Side-chain choices in a minibinder for a Corynebacterium MogA/MoaB protein

The binder covers a patch of the target where a helix runs into a loop and then a strand. Small nonpolar side chains and a tyrosine lie there among serines, an aspartate and exposed backbone groups. The target is a MogA/MoaB family molybdenum cofactor biosynthesis protein from Corynebacterium, and the binder is a helical protein of 72 residues.

Target sequence: MMYESSSARQSGERFNTAVIVYDNRIKSGERTDKFASRISDYPLNAVSYTVIEEDEEKFRAALTAALNSQARVILTLGGTGLRAANRVPDVTKEFIDRELTGLETQILLVGLENTSRAGLSRAVIGTTDTGKLIVNCPSSSGGIKDTLGIVIPLLEPVFDQLDETD

Starting binder: HKMSKKEIKEVALKQAVKEFEALGGELEESKVDAIASNAARKVRDKYGVDKDDVFDAVVEVLEKALKEIEAQ

Modelled complex:
Amino acid sequence: MMYESSSARQSGERFNTAVIVYDNRIKSGERTDKFASRISDYPLNAVSYTVIEEDEEKFRAALTAALNSQARVILTLGGTGLRAANRVPDVTKEFIDRELTGLETQILLVGLENTSRAGLSRAVIGTTDTGKLIVNCPSSSGGIKDTLGIVIPLLEPVFDQLDETD
Amino acid sequence: HKMSKKEIKEVALKQAVKEFEALGGELEESKVDAIASNAARKVRDKYGVDKDDVFDAVVEVLEKALKEIEAQ
Repeated sequence: MMYESSSARQSGERFNTAVIVYDNRIKSGERTDKFASRISDYPLNAVSYTVIEEDEEKFRAALTAALNSQARVILTLGGTGLRAANRVPDVTKEFIDRELTGLETQILLVGLENTSRAGLSRAVIGTTDTGKLIVNCPSSSGGIKDTLGIVIPLLEPVFDQLDETD
Repeated sequence: HKMSKKEIKEVALKQAVKEFEALGGELEESKVDAIASNAARKVRDKYGVDKDDVFDAVVEVLEKALKEIEAQ
């Protein structure tokens, strides 16, 4: 019989999160990085925050490093649109064991209530065969809100399932 | 009532030390914004202060410390 409060099971702070920002202008200093402050609005336990150039090989290296860390959640910001350098979803799919298309759809539907531009996102969410969750997120404040608003309450059931033994 | 900016800095730095220790107690570039983000949220939740003031205070101190370590 379950007696734990549902709020304790929904806390995203229990799961270590590595954050990777994919943005040339933030890396160069041409654009102010406000993502770390925006992320602090959400109950996530950040264990690393890395800003990289919009480069496929640098992203693959950063994602690999994050997957080898103590992080259980890897949150990527940016690189989910249609520009040629926007390779974050393509690289992410190389590491995904099971894509969570239901979550992708849920986030899309929420985003479309606010803007049709949500339909241009190529963001991917999925789990790895090592029991980690990768979440691609658009870099806009609305995209972050829509993505994390849906994902964070589901982190406990995600990891409950990933940690189950058969 | 409302905390002064000096008081906000004090609680921000106290929380940042806790976050630093929780992440293993070694300061490196990839941890600065992580520590600041965690501290900003927790101090706001505890004291009701502006989380951006907390975030900025923590980043300022940690970036200075990181530069001093690198300049040895």

All structures and binding effects here are computed, so they are plausible estimates rather than measurements.

The binder's second helix supplies the interface residues from Ser30 to Arg44. Its first helix adds Leu23, and its third sets Lys51, Asp52 and Phe55 against the target helix. Each variant is made from and compared with the baseline, the best design so far. Substitutions always refer to the binder.

The first variant is Leu23Phe + Ala40Arg + Phe55Asp. Leu23 rests on target Val47, Ala40 grazes target Ser40, and Phe55 covers target Ala36 and Ser37. The variant ranks far lower, with no reliable placement on the target. Crowding by the larger side chains and loss of the ring's nonpolar surface are both plausible causes.

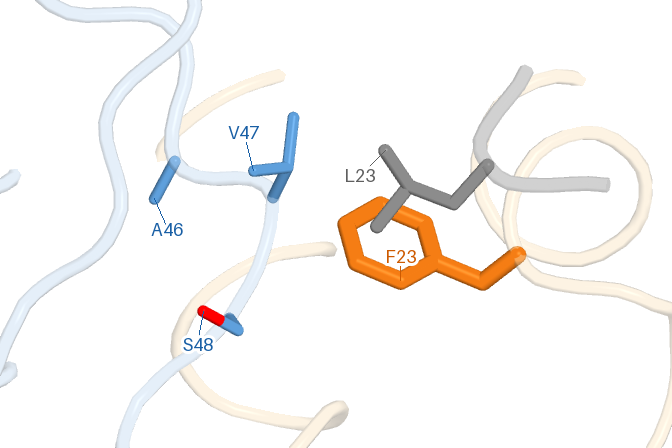
Leu23Phe is shown near target Ala46, Val47 and Ser48, with the old side chain gray, the new one orange and target residues blue. Here and below, any dashes link polar atoms that lie close in one sampled model; a bond that most other predictions lack is treated as absent in the text.

Ser30Tyr + Ala40Phe replaces a serine whose backbone hydrogen-bonds to that of target Tyr49, along with the alanine beside target Ser40. Predicted binding is reduced, and the bound arrangement is uncertain. One or both sites may lack room for a ring.

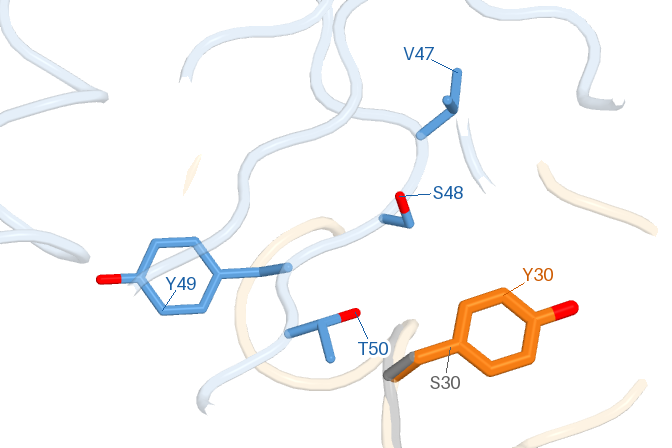
Ser30Tyr is shown beside target Val47, Ser48, Tyr49 and Thr50.

Ser37Leu removes a hydroxyl that bonds to the backbone of target Ser40. This variant ranks far higher and becomes the baseline. The leucine lies against target Ile39, Ala46 and Tyr49, spanning helix, loop and strand. Burying this nonpolar patch is probably worth more than a hydrogen bond that water can also supply.

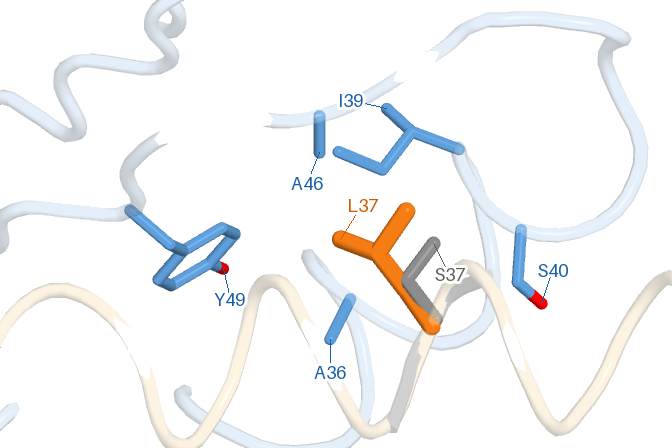
Ser37Leu is shown among target Ile39, Ser40, Ala46 and Tyr49.

Next comes Ala34Gly + Arg41Ile + Arg44Ala. Ala34 touches target Ala46, Val47 and Ser48. Arg41 forms a salt bridge with target Glu13 and bonds to the target loop's backbone, while Arg44 pairs with target Asp41. The variant is predicted to bind far worse, and no convincing complex emerges. Lost charge pairs may contribute, as may glycine's tendency to loosen a helix.

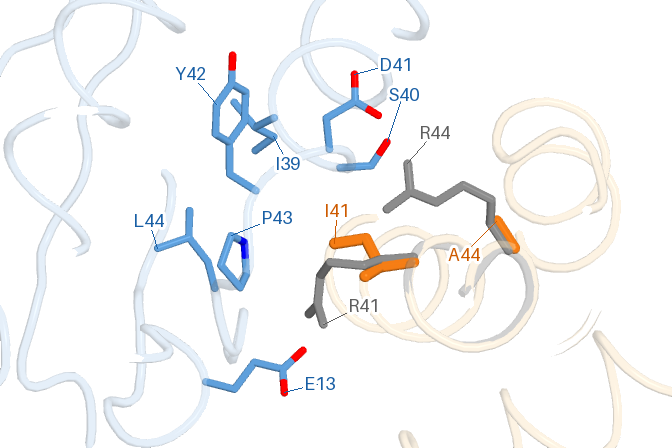
Arg41Ile + Arg44Ala is overlaid on the baseline pose near target Glu13, Asp41 and Pro43.

Asn38Ser + Arg41Gly + Phe55Glu alters that same Arg41, an asparagine bonded to the backbone of target Ala46, and the ring over target Ala36. It ranks far lower and cannot be placed with confidence. Contacts with both loop and helix are probably weakened, but the effects cannot be separated.

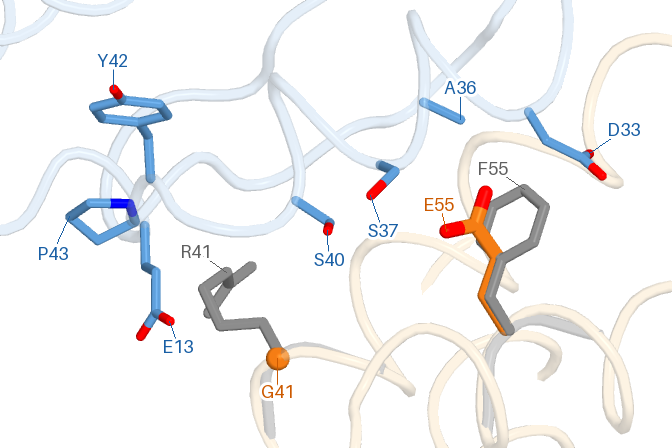
Arg41Gly + Phe55Glu is overlaid on the baseline pose near target Glu13, Ala36 and Pro43.

Ser30Leu + Leu37Trp + Phe55Trp enlarges the backbone partner of target Tyr49, the leucine on the nonpolar patch and the ring on target Ala36. Predicted binding is greatly reduced. Leu30 keeps the backbone bond, and both tryptophans touch more of the target, with Trp37 reaching target Val19 and Leu44. However, binder Asn38 no longer rests against target Ala46, suggesting that the added bulk disturbs the neighboring fit.

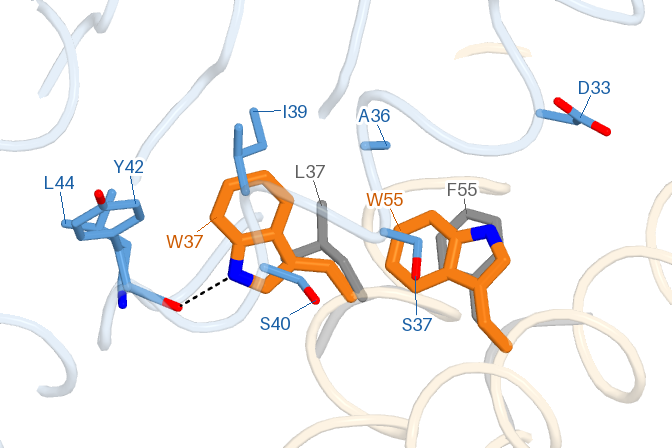
Leu37Trp + Phe55Trp is shown with target Ala36, Ser37, Ile39 and Leu44.

In Leu23Met + Asn38Phe, the original residues contact target Val47 and Ala46, respectively. The result ranks far lower, without a dependable bound structure. Phenylalanine cannot reproduce the asparagine's hydrogen bond and may crowd the loop, although the methionine could also contribute.

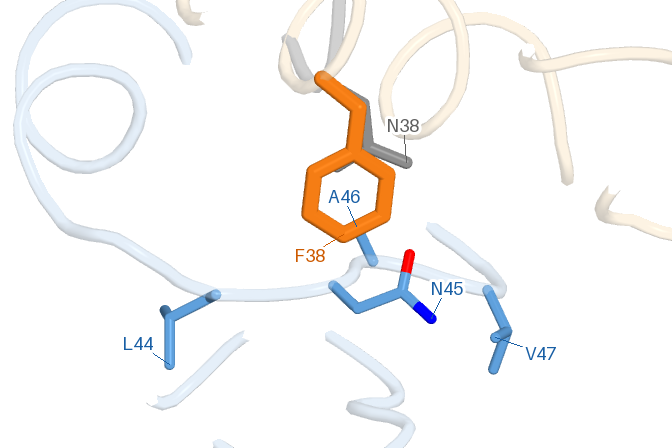
Asn38Phe is overlaid on the baseline pose beside target Leu44 through Val47.

Leu37Ser + Asn38Pro changes the leucine on the nonpolar patch and its neighbor, which bonds to target Ala46. Predicted binding is sharply reduced, and the binder's position is unresolved. Serine undoes the earlier gain, while proline removes the side-chain amide and probably distorts the helix.

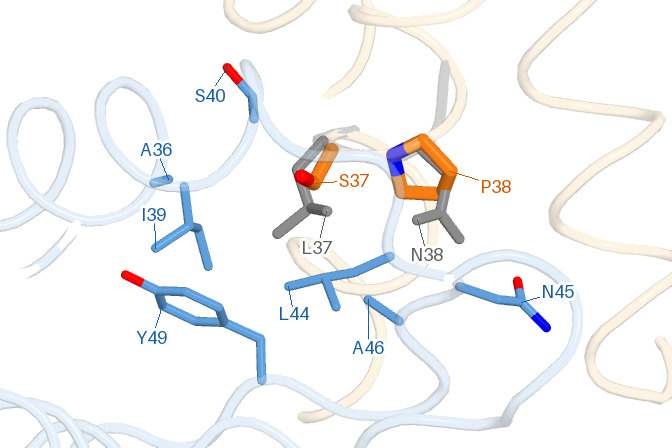
Leu37Ser + Asn38Pro is overlaid on the baseline pose near target Ile39, Ala46 and Tyr49.

Asn38Lys + Lys51Leu + Phe55Glu replaces the contacts to target Ala46 and Ala36, together with a lysine that hydrogen-bonds to target Ser37 and Ser40 and pairs with target Asp41. This variant ranks far lower and yields no trustworthy complex. A chemical mismatch is likely, since leucine would face polar groups and glutamate a methyl group.

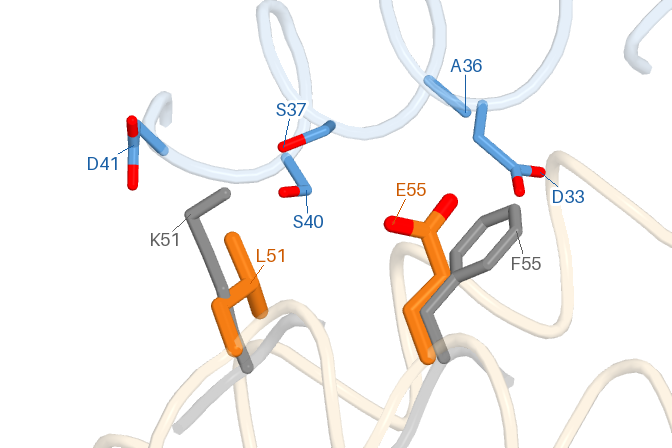
Lys51Leu + Phe55Glu is overlaid on the baseline pose near target Ala36, Ser37, Ser40 and Asp41.

Arg41Met changes only the arginine that pairs with target Glu13, lies against target Pro43 and bonds to the backbone of target Tyr42 and Leu44. It is predicted to bind far worse. Methionine touches only target Ser40, and binder Lys51 loses its hydrogen bonds to target Ser37 and Ser40. The cost may therefore reflect a disturbance of the neighboring helix's contacts as well as local losses.

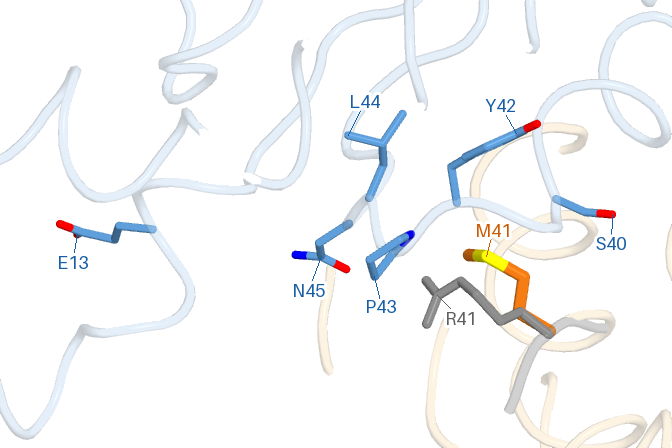
Arg41Met is shown with target Glu13, Ser40, Tyr42, Pro43 and Leu44.

In Asp33Leu + Asp53Glu, binder Asp33 lies against target Tyr49, while Asp53 has no lasting target contact. Predicted binding is improved, and both substitutions enter the baseline. Leu33 touches target Ala36 as well as Tyr49, and it removes a negative charge that sits near the target's own Asp33 in the starting design. It is the likelier contributor, though neither substitution is tested alone.

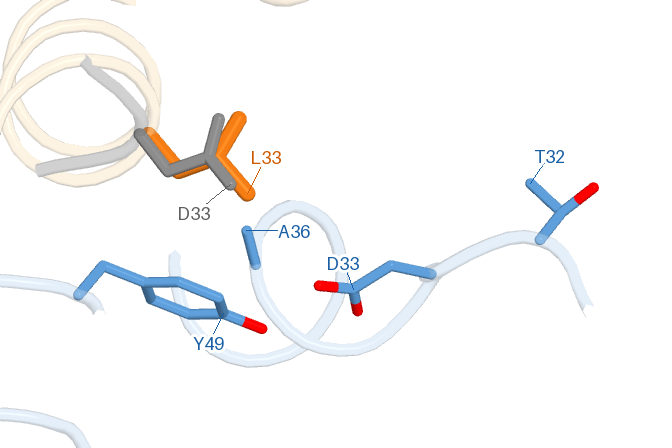
Asp33Leu is shown near target Thr32, Asp33, Ala36 and Tyr49.

Leu37Trp now appears alone, replacing a leucine that in this baseline touches target Ala36, Ser40, Ala46 and Tyr49. The variant ranks far lower. Tryptophan again reaches target Val19 and Leu44, but binder Arg41 loses its salt bridge to target Glu13. The ring seems too large to fit without shifting its surroundings, so a broader contact need not be a better one.

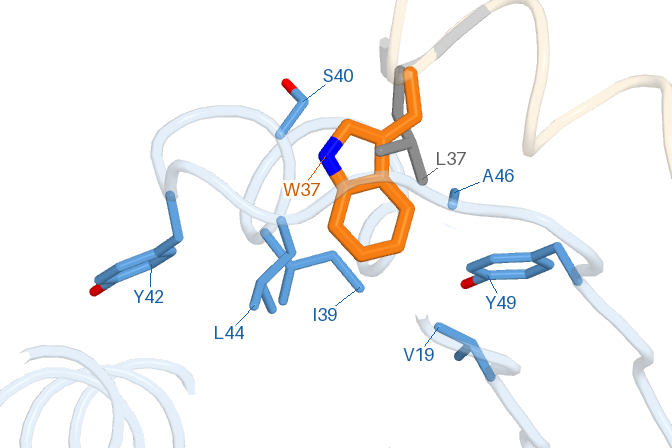
Leu37Trp is shown among target Val19, Ile39, Leu44, Ala46 and Tyr49.

Leu33Val + Arg41Pro + Phe55Leu changes the leucine on target Ala36 and Tyr49, the arginine linking target Glu13 and the loop, and the ring on target Ala36. It ranks higher, and all three substitutions are carried forward. Val33 keeps the contact with target Tyr49, and Leu55 meets target Ala36 and Ser37. Pro41 only brushes target Ser40, and binder Lys51 loses its bond to the side chain of target Ser37.

The contacts do not readily explain this gain, especially after Arg41Met. The smaller side chains may let the helices settle more favorably. In this combination, at least, the arginine is dispensable.

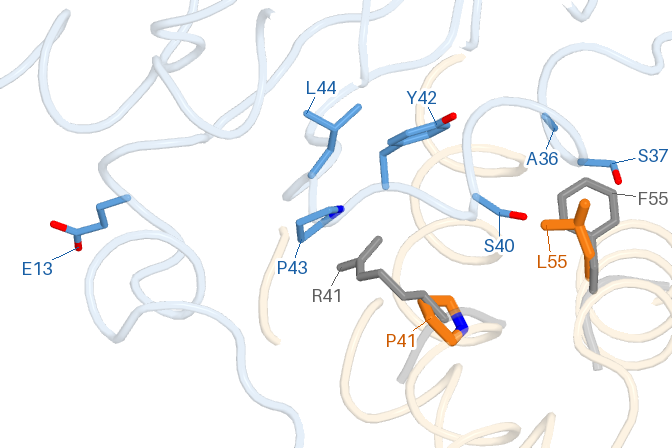
Arg41Pro + Phe55Leu is shown with target Glu13, Ala36, Ser37 and Ser40.

Val33Asn + Asp52Ser replaces the valine on target Tyr49 and an aspartate hydrogen-bonded to target Ser37. The pair is predicted to bind worse. Asn33 still meets the tyrosine, but Ser52 hardly reaches its partner. The lost bond, a polar amide against the ring, or both may be responsible.

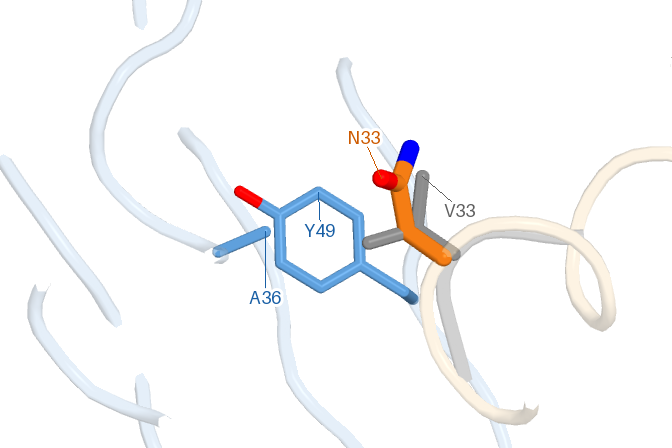
Val33Asn is shown beside target Ala36 and Tyr49.

Ala34His + Leu37Thr + Lys51Ala alters the alanine against target Ala46 and Ser48, the central leucine, and the lysine engaging target Ser37, Ser40 and Asp41. Predicted binding is greatly reduced, with no well-defined docking. Histidine may be too bulky, while the other substitutions probably give up nonpolar packing and a salt bridge.

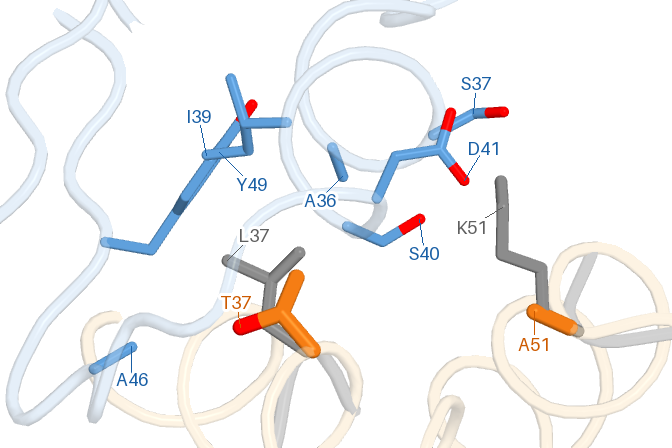
Leu37Thr + Lys51Ala is overlaid on the baseline pose near target Ile39, Ser40, Asp41 and Tyr49.

Leu37Tyr + Arg44Lys + Lys51Arg changes the leucine on the nonpolar patch and both partners of target Asp41. It ranks far lower. Tyr37 bonds to the backbone of target Ile39 and Tyr42 but lacks leucine's contacts with target Ala36 and Tyr49. Arg51 keeps a salt bridge, whereas Lys44 scarcely reaches the aspartate. The ring may fit poorly, as tryptophan seems to, and conserving a charge does not guarantee its pairing.

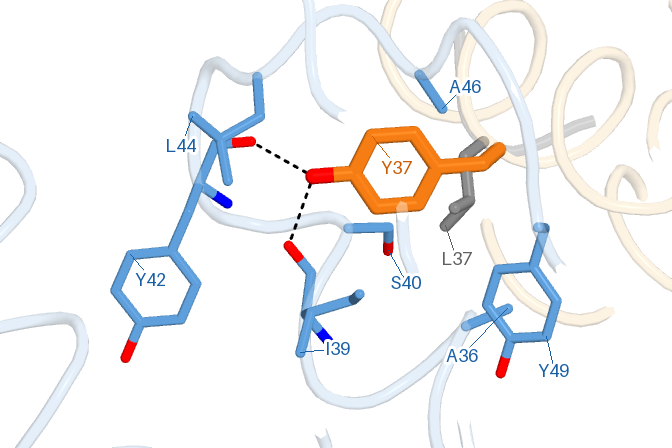
Leu37Tyr is shown among target Ala36, Ile39, Tyr42 and Tyr49.

In Leu23Met + Asp52Leu, the old residues touch target Val47 and bond to target Ser37, respectively. Predicted binding is reduced. Both replacements stay in contact with those partners, but Leu52 cannot make the hydrogen bond, and binder Lys51 loses its bonds to target Ser37 and Ser40. A weakened polar network is the likely cost.

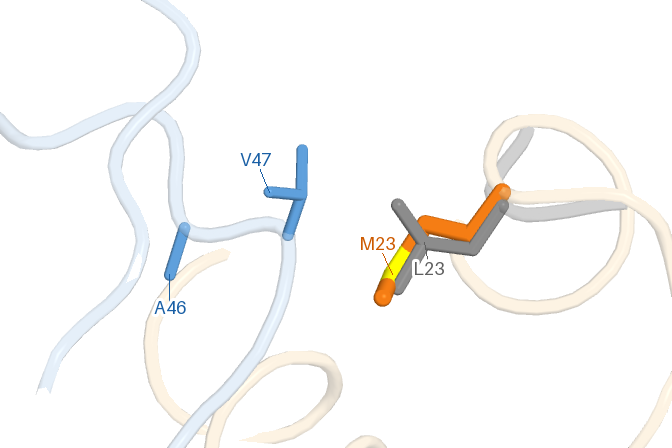
Leu23Met is shown beside target Ala46 and Val47.

Asn38Glu replaces just the asparagine that lies against target Ala46 and bonds to its backbone. The variant is predicted to bind far worse and has no reliable bound position. Glutamate is longer, charged and unable to donate a side-chain hydrogen bond, which suggests that this site favors a compact neutral amide.

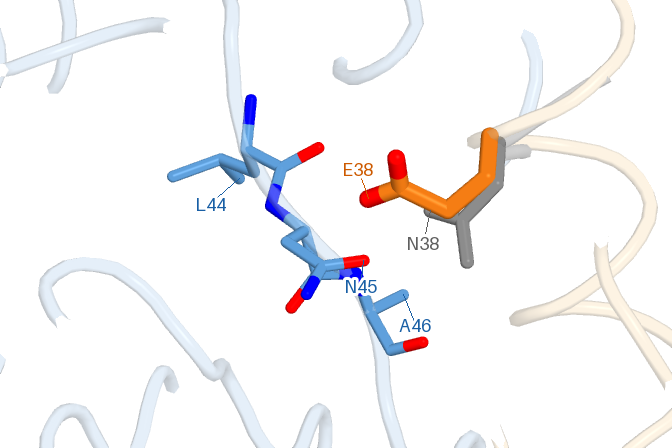
Asn38Glu is overlaid on the baseline pose beside target Leu44, Asn45 and Ala46.

Ala34Thr + Pro41Leu + Asp52Leu changes the alanine against target Ala46 and Ser48, the proline near target Ser40 and the aspartate bonded to target Ser37. It ranks far lower, and its interface cannot be assigned with confidence. A branched threonine may crowd the strand, adding to the loss of the aspartate's bond, though the three effects remain entangled.

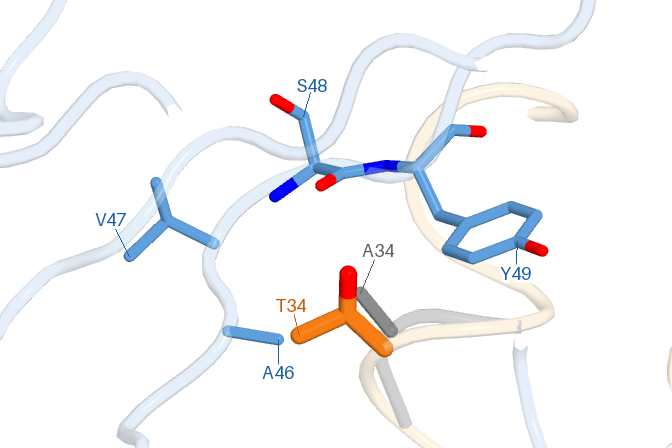
Ala34Thr is overlaid on the baseline pose beside target Ala46 through Tyr49.

The best design overall carries Asp33Val + Ser37Leu + Arg41Pro + Asp53Glu + Phe55Leu relative to the start. It ranks far higher than the starting binder, and its interface is predicted with confidence.

Final binder: HKMSKKEIKEVALKQAVKEFEALGGELEESKVVAIALNAAPKVRDKYGVDKDEVLDAVVEVLEKALKEIEAQ

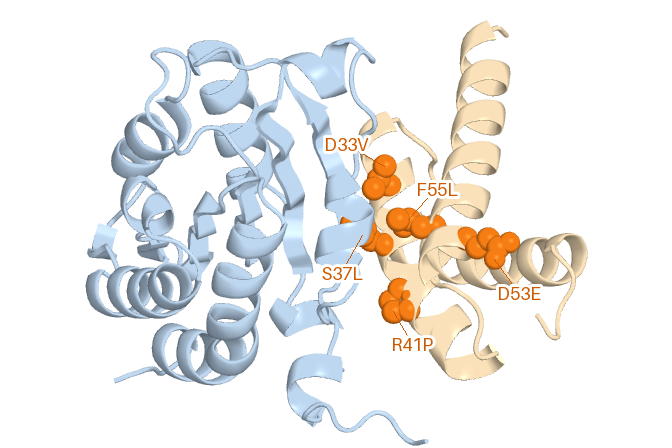
The final complex is shown with the target pale blue, the binder pale orange and side chains that differ from the start as orange spheres.

The predictions favor a medium-sized nonpolar side chain at binder position 37, where leucine covers target Ala36, Ile39, Ser40, Ala46 and Tyr49. Single substitutions place it well above both serine and tryptophan. Around it, the preferred design uses modest aliphatic residues at binder positions 23, 33 and 55, an alanine at 34, and a backbone bond from Ser30 to target Tyr49, although the evidence for these comes from combined substitutions.

Beside this patch, the predictions favor specific polar partners: binder Asn38 for the backbone of target Ala46, binder Arg44 and Lys51 for target Asp41, and binder Lys51 and Asp52 for the serines of the target helix. Binder position 41 depends on context, with methionine ranking far below arginine but proline accepted alongside Val33 and Leu55. The changes to avoid in the binder, on these predictions, are large rings or small polar residues at 37, replacement of Asn38, and probably extra bulk at 34 or 40, negative charge at 55 and loss of the polar contacts at 44, 51 and 52.